# Designing a nanobody against archaeal elongation factor 1-beta

Our starting design is a 114-residue nanobody modelled against the strands and adjoining loops of archaeal elongation factor 1-beta.

Target sequence: MATVGVIIQVVPGSPDADFDKISEECSKLIKAFAETERVDVKLEPMAFGLKAIKLLFLMEEEKGDLEPLEEQLKKVEGVQNAETIDVRRTIG

Starting nanobody: QVQLQESGGGLVQAGGSLRLSCAASGSVSSIYLMGWYRQAPGKQREFVAISLGSILDYAGSVKGRFTISRDNAKNTVYLQMNSLEPEDTAVYYCNVLTSGGDYWGQGTQVTVSA

Computed backbone of the complex, before any changes:
Amino acid sequence: MATVGVIIQVVPGSPDADFDKISEECSKLIKAFAETERVDVKLEPMAFGLKAIKLLFLMEEEKGDLEPLEEQLKKVEGVQNAETIDVRRTIG
Amino acid sequence: QVQLQESGGGLVQAGGSLRLSCAASGSVSSIYLMGWYRQAPGKQREFVAISLGSILDYAGSVKGRFTISRDNAKNTVYLQMNSLEPEDTAVYYCNVLTSGGDYWGQGTQVTVSA
């Protein structure tokens, strides 16, 4: 069974966004999609006062394409964009 | 630019232990992942262990014998290798993924004799 490490970047639409609430909602969606209890969250500054939210998690490769998850994340209130920025195998 | 310095490899008898270290230096930005891969002669490079943020994972062949850890103050990742077996013989590579790039060490040889 192949496991992959995934990093998704979520970009809120406003510097006034509730980053904690967005992170919580995105993490819930990821946990359900990847069937994991562990999602790590990092906030990184961008331009013009915006912050990117980086969401890091493991999932089984057999869970398939990440595009449906990205679409779910884009529908979270306050999210302007969601994009997978890295996927790498953690089993050989 | 990020430079990776690996150390701790060598020759050890089966059943023995080694501790690998990999220190990241230079313009180190946000670290997303630190990990270890290995490549035996004539084989493809294979995953050994990672720290993805605070989330740890291991190859099945090393679970219970190897432990990954990191010292965030030193931007250093470690691999404690116990109960070494001849099939663990390989060049071990450090991998560090940052917001600025994906970096690989030059490798350190681990040789486990019967």
């Amino acid at each position: 069974m192949a496991t992959v490490g995934v990093i998704i970047q979520v970009v809120p639409g406003s510097p006034d966004a509730d980053f904690d609430k967005i992170s919580e909602e995105c993490s819930k969606l990821i946990k359900a999609f990847a069937e994991t209890e562990r999602v790590d969250v990092k906030l990184e500054p961008m331009a013009f006062g915006l912050k990117a939210i980086k969401l890091l998690f493991l999932m089984e490769e057999e869970k398939g394409d990440l595009e449906p998850l990205e679409e779910q994340l884009k529908k979270v209130e306050g999210v302007q964009n969601a994009e997978t920025i890295d996927v790498r195998r953690t089993i050989g | 630019q990020v430079q990776l310095q690996e150390s701790g490899g060598g020759l050890v008898q089966a059943g023995g232990s080694l501790r690998l270290s990999c220190a990241a230096s230079g313009s180190v930005s946000s670290i997303y992942l630190m990990g270890w891969y290995r490549q035996a002669p004539g084989k493809q490079r294979e995953f050994v262990a990672i720290s993805l943020g605070s989330i740890l994972d291991y190859a099945g062949s090393v679970k219970g014998r190897f432990t990954i850890s990191r010292d965030n103050a030193k931007n250093t990742v470690y691999l404690q290798m116990n109960s070494l077996e001849p099939e663990d013989t390989a060049v071990y590579y450090c991998n560090v993924l940052t917001s600025g790039g994906d970096y690989w060490g030059q490798g350190t040889q681990v040789t486990v004799s019967a």

Numbering runs sequentially along each chain, with no antibody scheme. In CDR1, Tyr32 lies against the target's Ile7, Lys42, Glu44 and Lys54. CDR2 covers the strands around target Leu56 and reaches Asp40 and Thr90, while CDR3 gathers around target Arg88.

Every structure and effect reported here comes from computer prediction, with nothing measured. Each candidate edits the best design so far, which we call the reference.

Candidate 1. Swapping in L52G+G53A is predicted to leave the nanobody a weaker binder. In CDR2, Leu52 rests on the target's Gly5, Ile7, Leu56 and Phe57, and glycine gives up that whole patch. Ala53 gains a backbone hydrogen bond to target Asp40, but this probably cannot repay the lost hydrophobic packing.

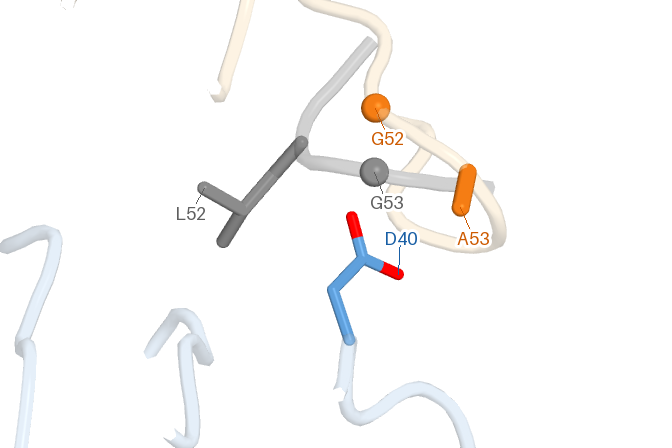
L52G+G53A near target Asp40, with the old binder laid onto the new pose; old side chains are gray, new ones orange and target residues blue. Only one of the repeated predictions is pictured each time, with dashes for its possible hydrogen bonds; a bond that most other predictions lack is treated as absent in the text.

Candidate 2. Y32R probably makes a far worse binder. The reference's Tyr32 packs against target Ile7 and Lys42 and hydrogen-bonds to Glu44 and Lys54. With arginine, the model finds no reliable placement. Losing the ring and bringing a positive charge near two lysines could both contribute.

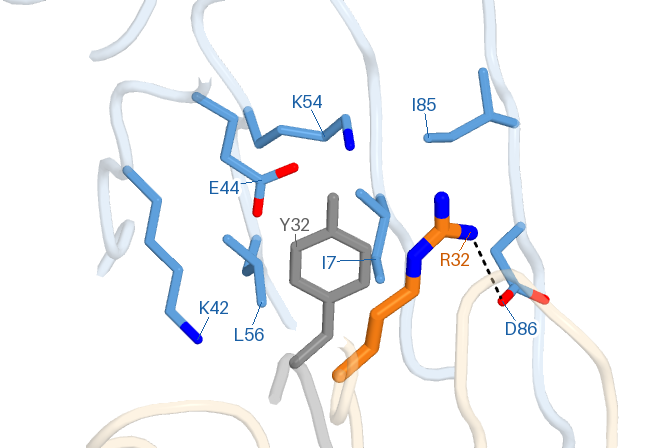
Y32R among target Ile7, Lys42, Glu44 and Lys54.

Candidate 3. For binding to the target, G53A+D57L is predicted to be very harmful. In CDR2, Gly53 only grazes target Asp40 and Leu56, while Asp57 leans on Leu58 and hydrogen-bonds to Thr90. A leucine side chain cannot make that bond, but the new pose is too uncertain to say which edit matters.

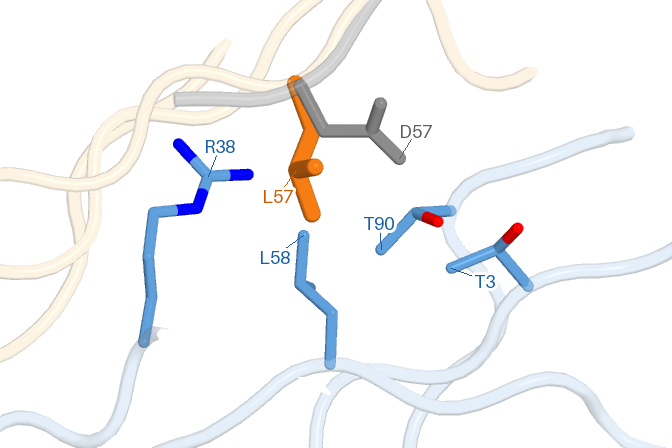
D57L near target Leu58 and Thr90, with the variant laid onto the earlier design's pose.

Candidate 4. According to the structural model, I55V+D57S sharply decreases binding. Both CDR2 side chains get shorter. Val55 keeps target Arg38 and Leu58 but loses Val39 and Asp40, while Ser57 only brushes Leu58 and drops the bond to Thr90. This part of the loop seems to need its reach.

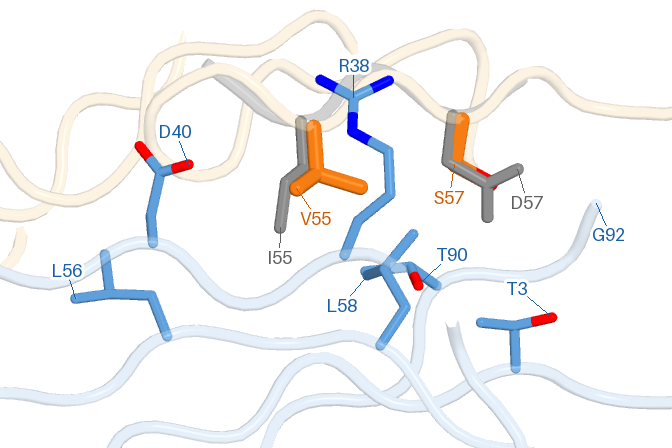
I55V+D57S with target Arg38, Asp40, Leu58 and Thr90.

Candidate 5. Introducing Y32F+S54E is expected to weaken binding. Phe32 keeps most of the ring's packing but, without a hydroxyl, loses the hydrogen bonds to target Glu44 and Lys54. In CDR2, Glu54 keeps the backbone bond to target Asp40, loses serine's side-chain bond and puts one acid beside another. Either edit could account for the drop.

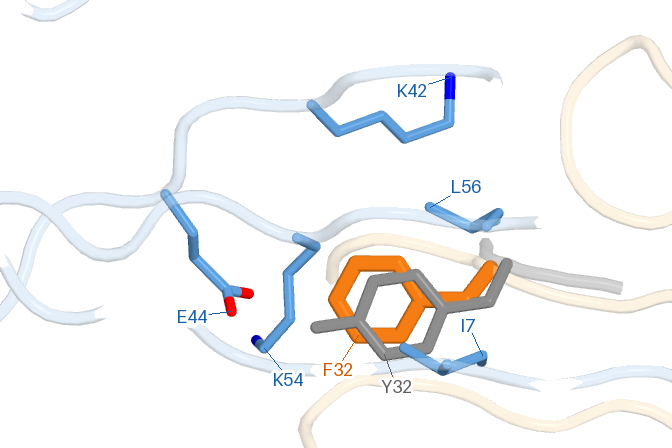
Y32F beside target Ile7, Lys42, Glu44 and Lys54.

Candidate 6. With S30H+G53K, we probably have a much poorer binder. In the reference, Ser30 of CDR1 just reaches target Glu44, and Gly53 just reaches Asp40 and Leu56. Lysine might look like a natural partner for Asp40, yet no dependable pose emerges. The old contacts are too light to explain why.

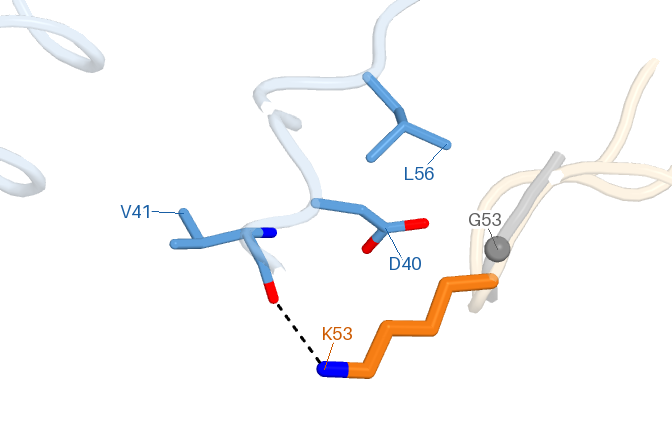
G53K near target Asp40, Val41 and Leu56.

Candidate 7. L52F+L56E comes out as very harmful to predicted binding. Phe52 keeps leucine's contacts and adds target Val6 and Leu58, so packing alone does not explain the result. The binder's Glu56, in CDR2, stays faintly in touch with target Arg38 and loses Leu58. The new charge may be costly, but the ring could also be at fault.

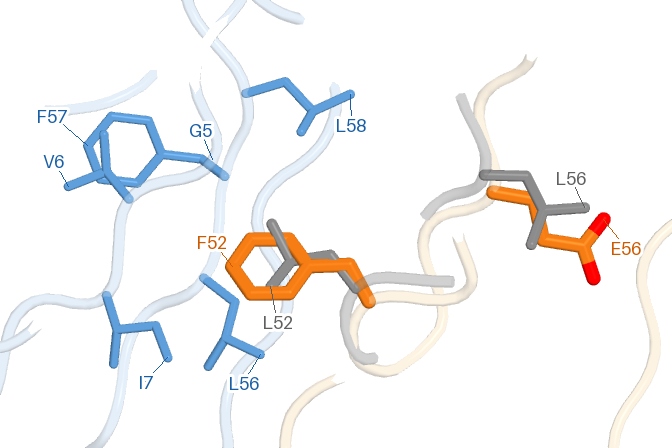
L52F+L56E with target Gly5, Val6, Ile7, Leu56, Phe57 and Leu58.

Candidate 8. The model has L33E+G53S greatly reducing binding. Leu33 in CDR1 packs against target Arg88, and although glutamate could in principle pair with it, the complex has no trustworthy pose. Every replacement of Gly53 so far has accompanied a loss, hinting that the loop needs glycine's small size or flexibility, though none was tested alone.

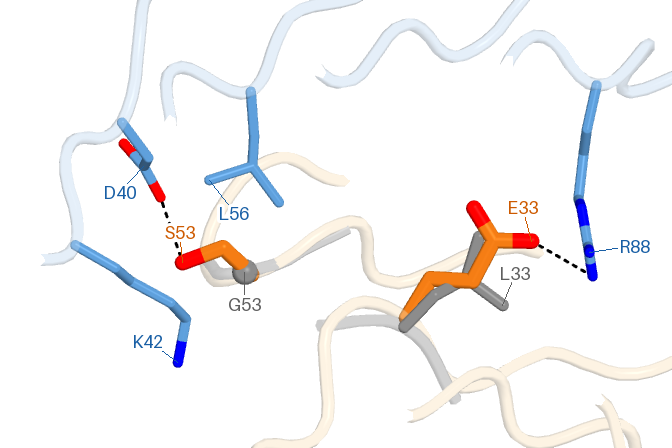
G53S+L33E near target Asp40, Leu56 and Arg88.

Candidate 9. Swapping in D57N+L97F should, by prediction, leave the nanobody a stronger binder. Asn57 keeps the contact with target Leu58 and the hydrogen bond to Thr90 while shedding a charge. In CDR3, Phe97 holds on to target Asp86 and Arg88 and also reaches Ile7. Elsewhere, the binder's Ser54 gains a bond to target Arg38. The edits cannot be credited separately, and both enter the reference.

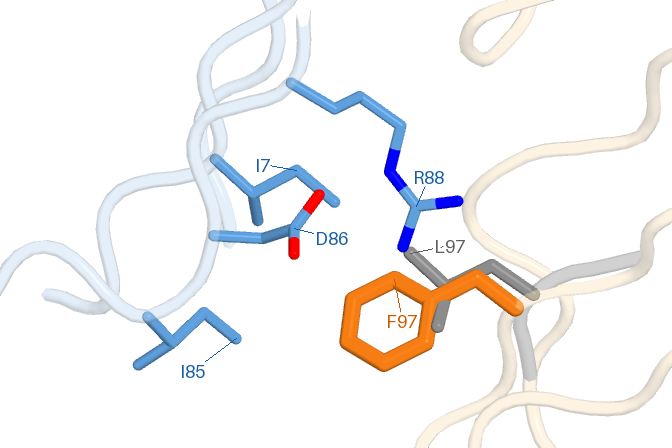
L97F with target Ile7, Asp86 and Arg88.

Candidate 10. L52W probably gives a better binder. Tryptophan keeps all of leucine's partners, adds target Val6, Leu58 and Arg88, and hydrogen-bonds to the backbone of Val6 and Phe57. The binder's Tyr32 loses target Glu44, while framework Tyr37 gains a bond to the backbone of Thr90. Phenylalanine covered similar ground, so the indole's extra breadth and hydrogen bonding may be what counts. Trp52 joins the reference.

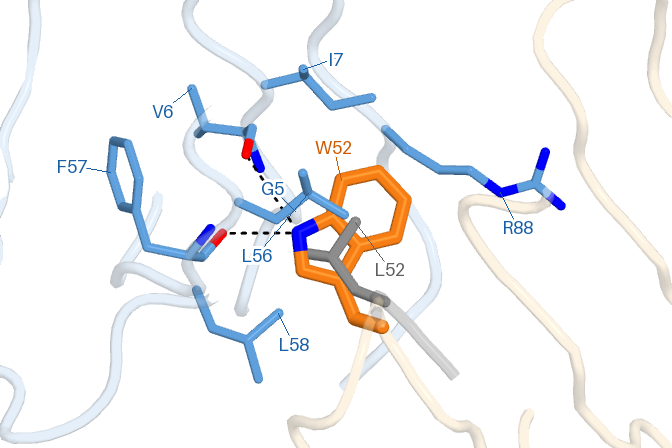
L52W among target Gly5, Val6, Ile7, Leu56, Phe57, Leu58 and Arg88.

Candidate 11. For binding, S54T+D102V is computed to be severely harmful. In the reference, Ser54 hydrogen-bonds to target Asp40, and Asp102 in CDR3 forms a salt bridge with target Arg88. Threonine retains a hydroxyl, whereas valine has no charge to offer. The model cannot place this variant with confidence.

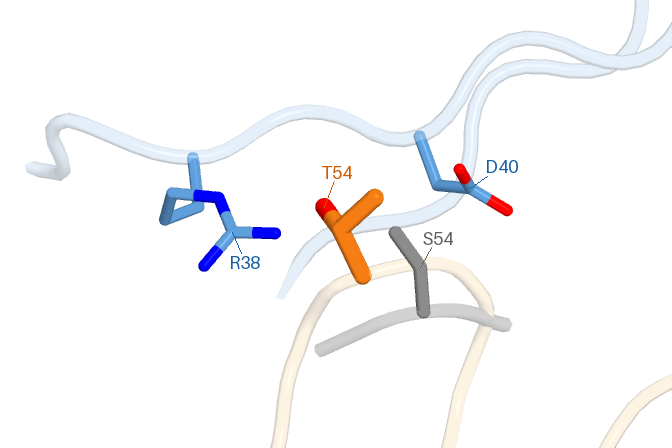
S54T near target Arg38 and Asp40, with the variant laid onto the earlier design's pose.

Candidate 12. According to the structural model, S54T alone leaves binding about the same. Thr54 keeps the side-chain bond to target Asp40 and trades the backbone bond for some packing. That points to D102V as the likely problem in the previous candidate. The reference keeps Ser54.

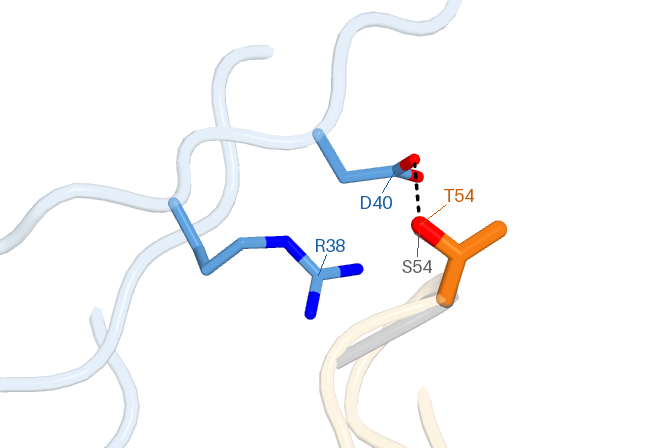
S54T beside target Arg38 and Asp40.

Candidate 13. Putting in I50Y+W52Y is predicted to leave a far weaker binder. In CDR2, Ile50 rests on target Ile91, and Trp52 spans the central strands. With tyrosine at both, no convincing pose remains. Tyr50 may crowd its site, or Tyr52 may fail to reproduce the indole's fit and backbone bonds.

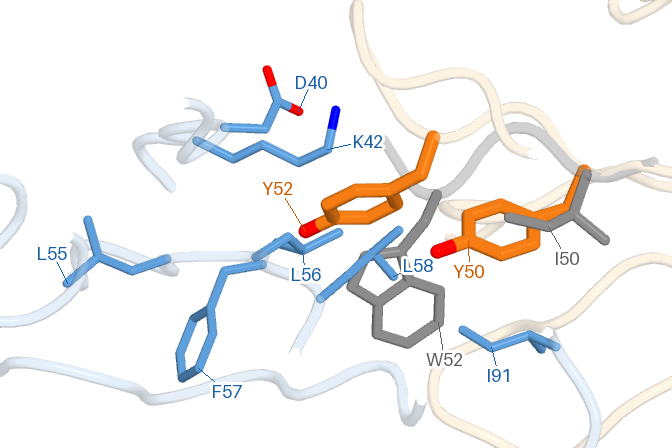
W52Y+I50Y near target Leu56, Phe57, Leu58 and Ile91, with the variant laid onto the earlier design's pose.

Candidate 14. L33F+I55Y probably yields a much worse binder. The binder's Leu33 now only skims target Arg88 and Ile91, while Ile55 fits against Arg38, Val39, Asp40 and Leu58. Both edits add bulk, and the placement becomes unreliable. Position 55 may be particular about size, although neither valine nor tyrosine was tried alone.

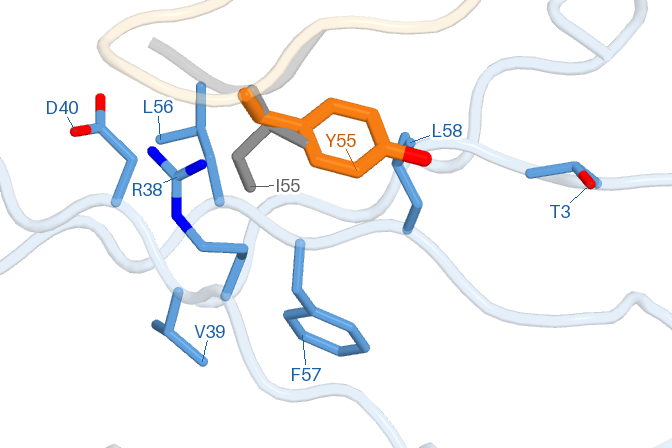
I55Y near target Arg38, Val39, Asp40 and Leu58, with the variant laid onto the earlier design's pose.

Candidate 15. For binding to the target, L56P+F97Y is predicted to be beneficial. By now Phe97 packs against target Asp86 and Arg88. Tyrosine keeps the ring on Arg88 and turns the Asp86 contact into a hydrogen bond. The binder's Leu56 had no lasting contact, and proline only brushes target Arg38 and Leu58, though it may stiffen CDR2. Either could help, and both are carried forward.

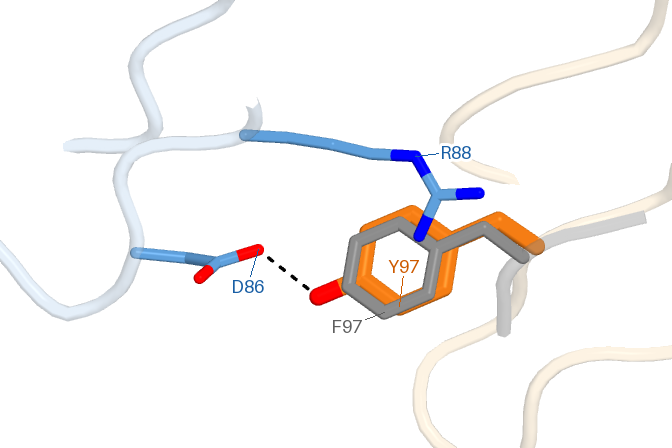
F97Y with target Asp86 and Arg88.

Candidate 16. In the model, S54T+N57G decreases binding steeply. Thr54 still bonds to target Asp40 but loses the backbone bond to Arg38. Asn57 had been packing on target Leu58 and bonding to the backbone of Ile91, and glycine does neither. Since S54T was roughly neutral in an earlier reference, N57G is the likelier cause.

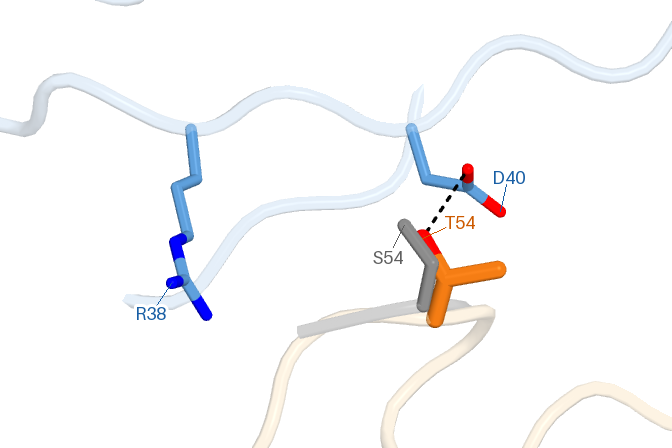
S54T next to target Arg38 and Asp40.

Candidate 17. Swapping in S99A+D102L is expected to make binding far weaker. Position 99 in CDR3 has no consistent target contact before or after. Leu102 gives up the salt bridge to target Arg88, and the binder's Asn95 loses its hydrogen bond to the same arginine. Together with the valine result, this suggests that the acid at 102 helps organize the Arg88 site.

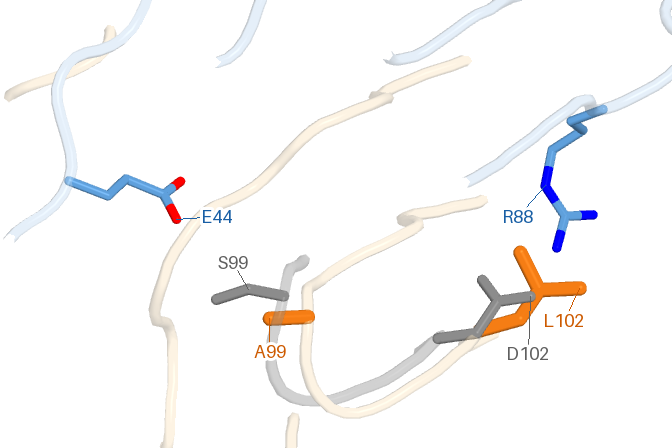
D102L+S99A with target Glu44 and Arg88.

The best design overall is candidate 15, which carries L52W+L56P+D57N+L97Y relative to the start. It is predicted to bind far better than the starting nanobody, and the model is confident in its interface.

Final nanobody: QVQLQESGGGLVQAGGSLRLSCAASGSVSSIYLMGWYRQAPGKQREFVAISWGSIPNYAGSVKGRFTISRDNAKNTVYLQMNSLEPEDTAVYYCNVYTSGGDYWGQGTQVTVSA

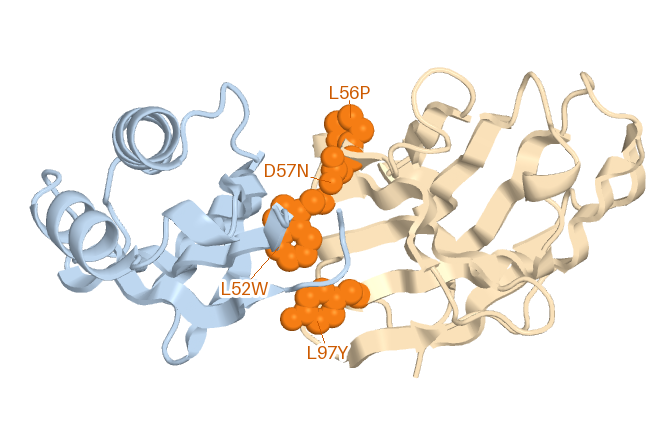
The final complex, with the target pale blue, the binder pale orange and side chains that differ from the start as orange spheres.

So what does this target want? The predictions favor tryptophan at binder position 52, covering the strand surface around target Gly5, Ile7 and Leu56 and bonding to the backbone. It is the only improvement traced to a single edit. Around target Arg88, they favor an acid at 102, Asn95 as a hydrogen-bond partner, and a ring at 97, with tyrosine also bonding to Asp86.

In CDR2, the favored pattern is a small hydroxyl side chain at 54 for target Asp40, isoleucine at 55 against the Arg38 to Asp40 stretch, and asparagine at 57, long enough to touch Leu58 and bond near Thr90 and Ile91. Proline suits 56. In CDR1, tyrosine at 32 offers both a ring for target Ile7 and a hydroxyl for Lys54.

The predictions argue against arginine at 32, hydrophobic replacements for Asp102, and shortening position 57 or making it nonpolar. Replacing Gly53 or adding bulk at 33, 50 or 55 also looks risky, though that evidence comes only from paired edits.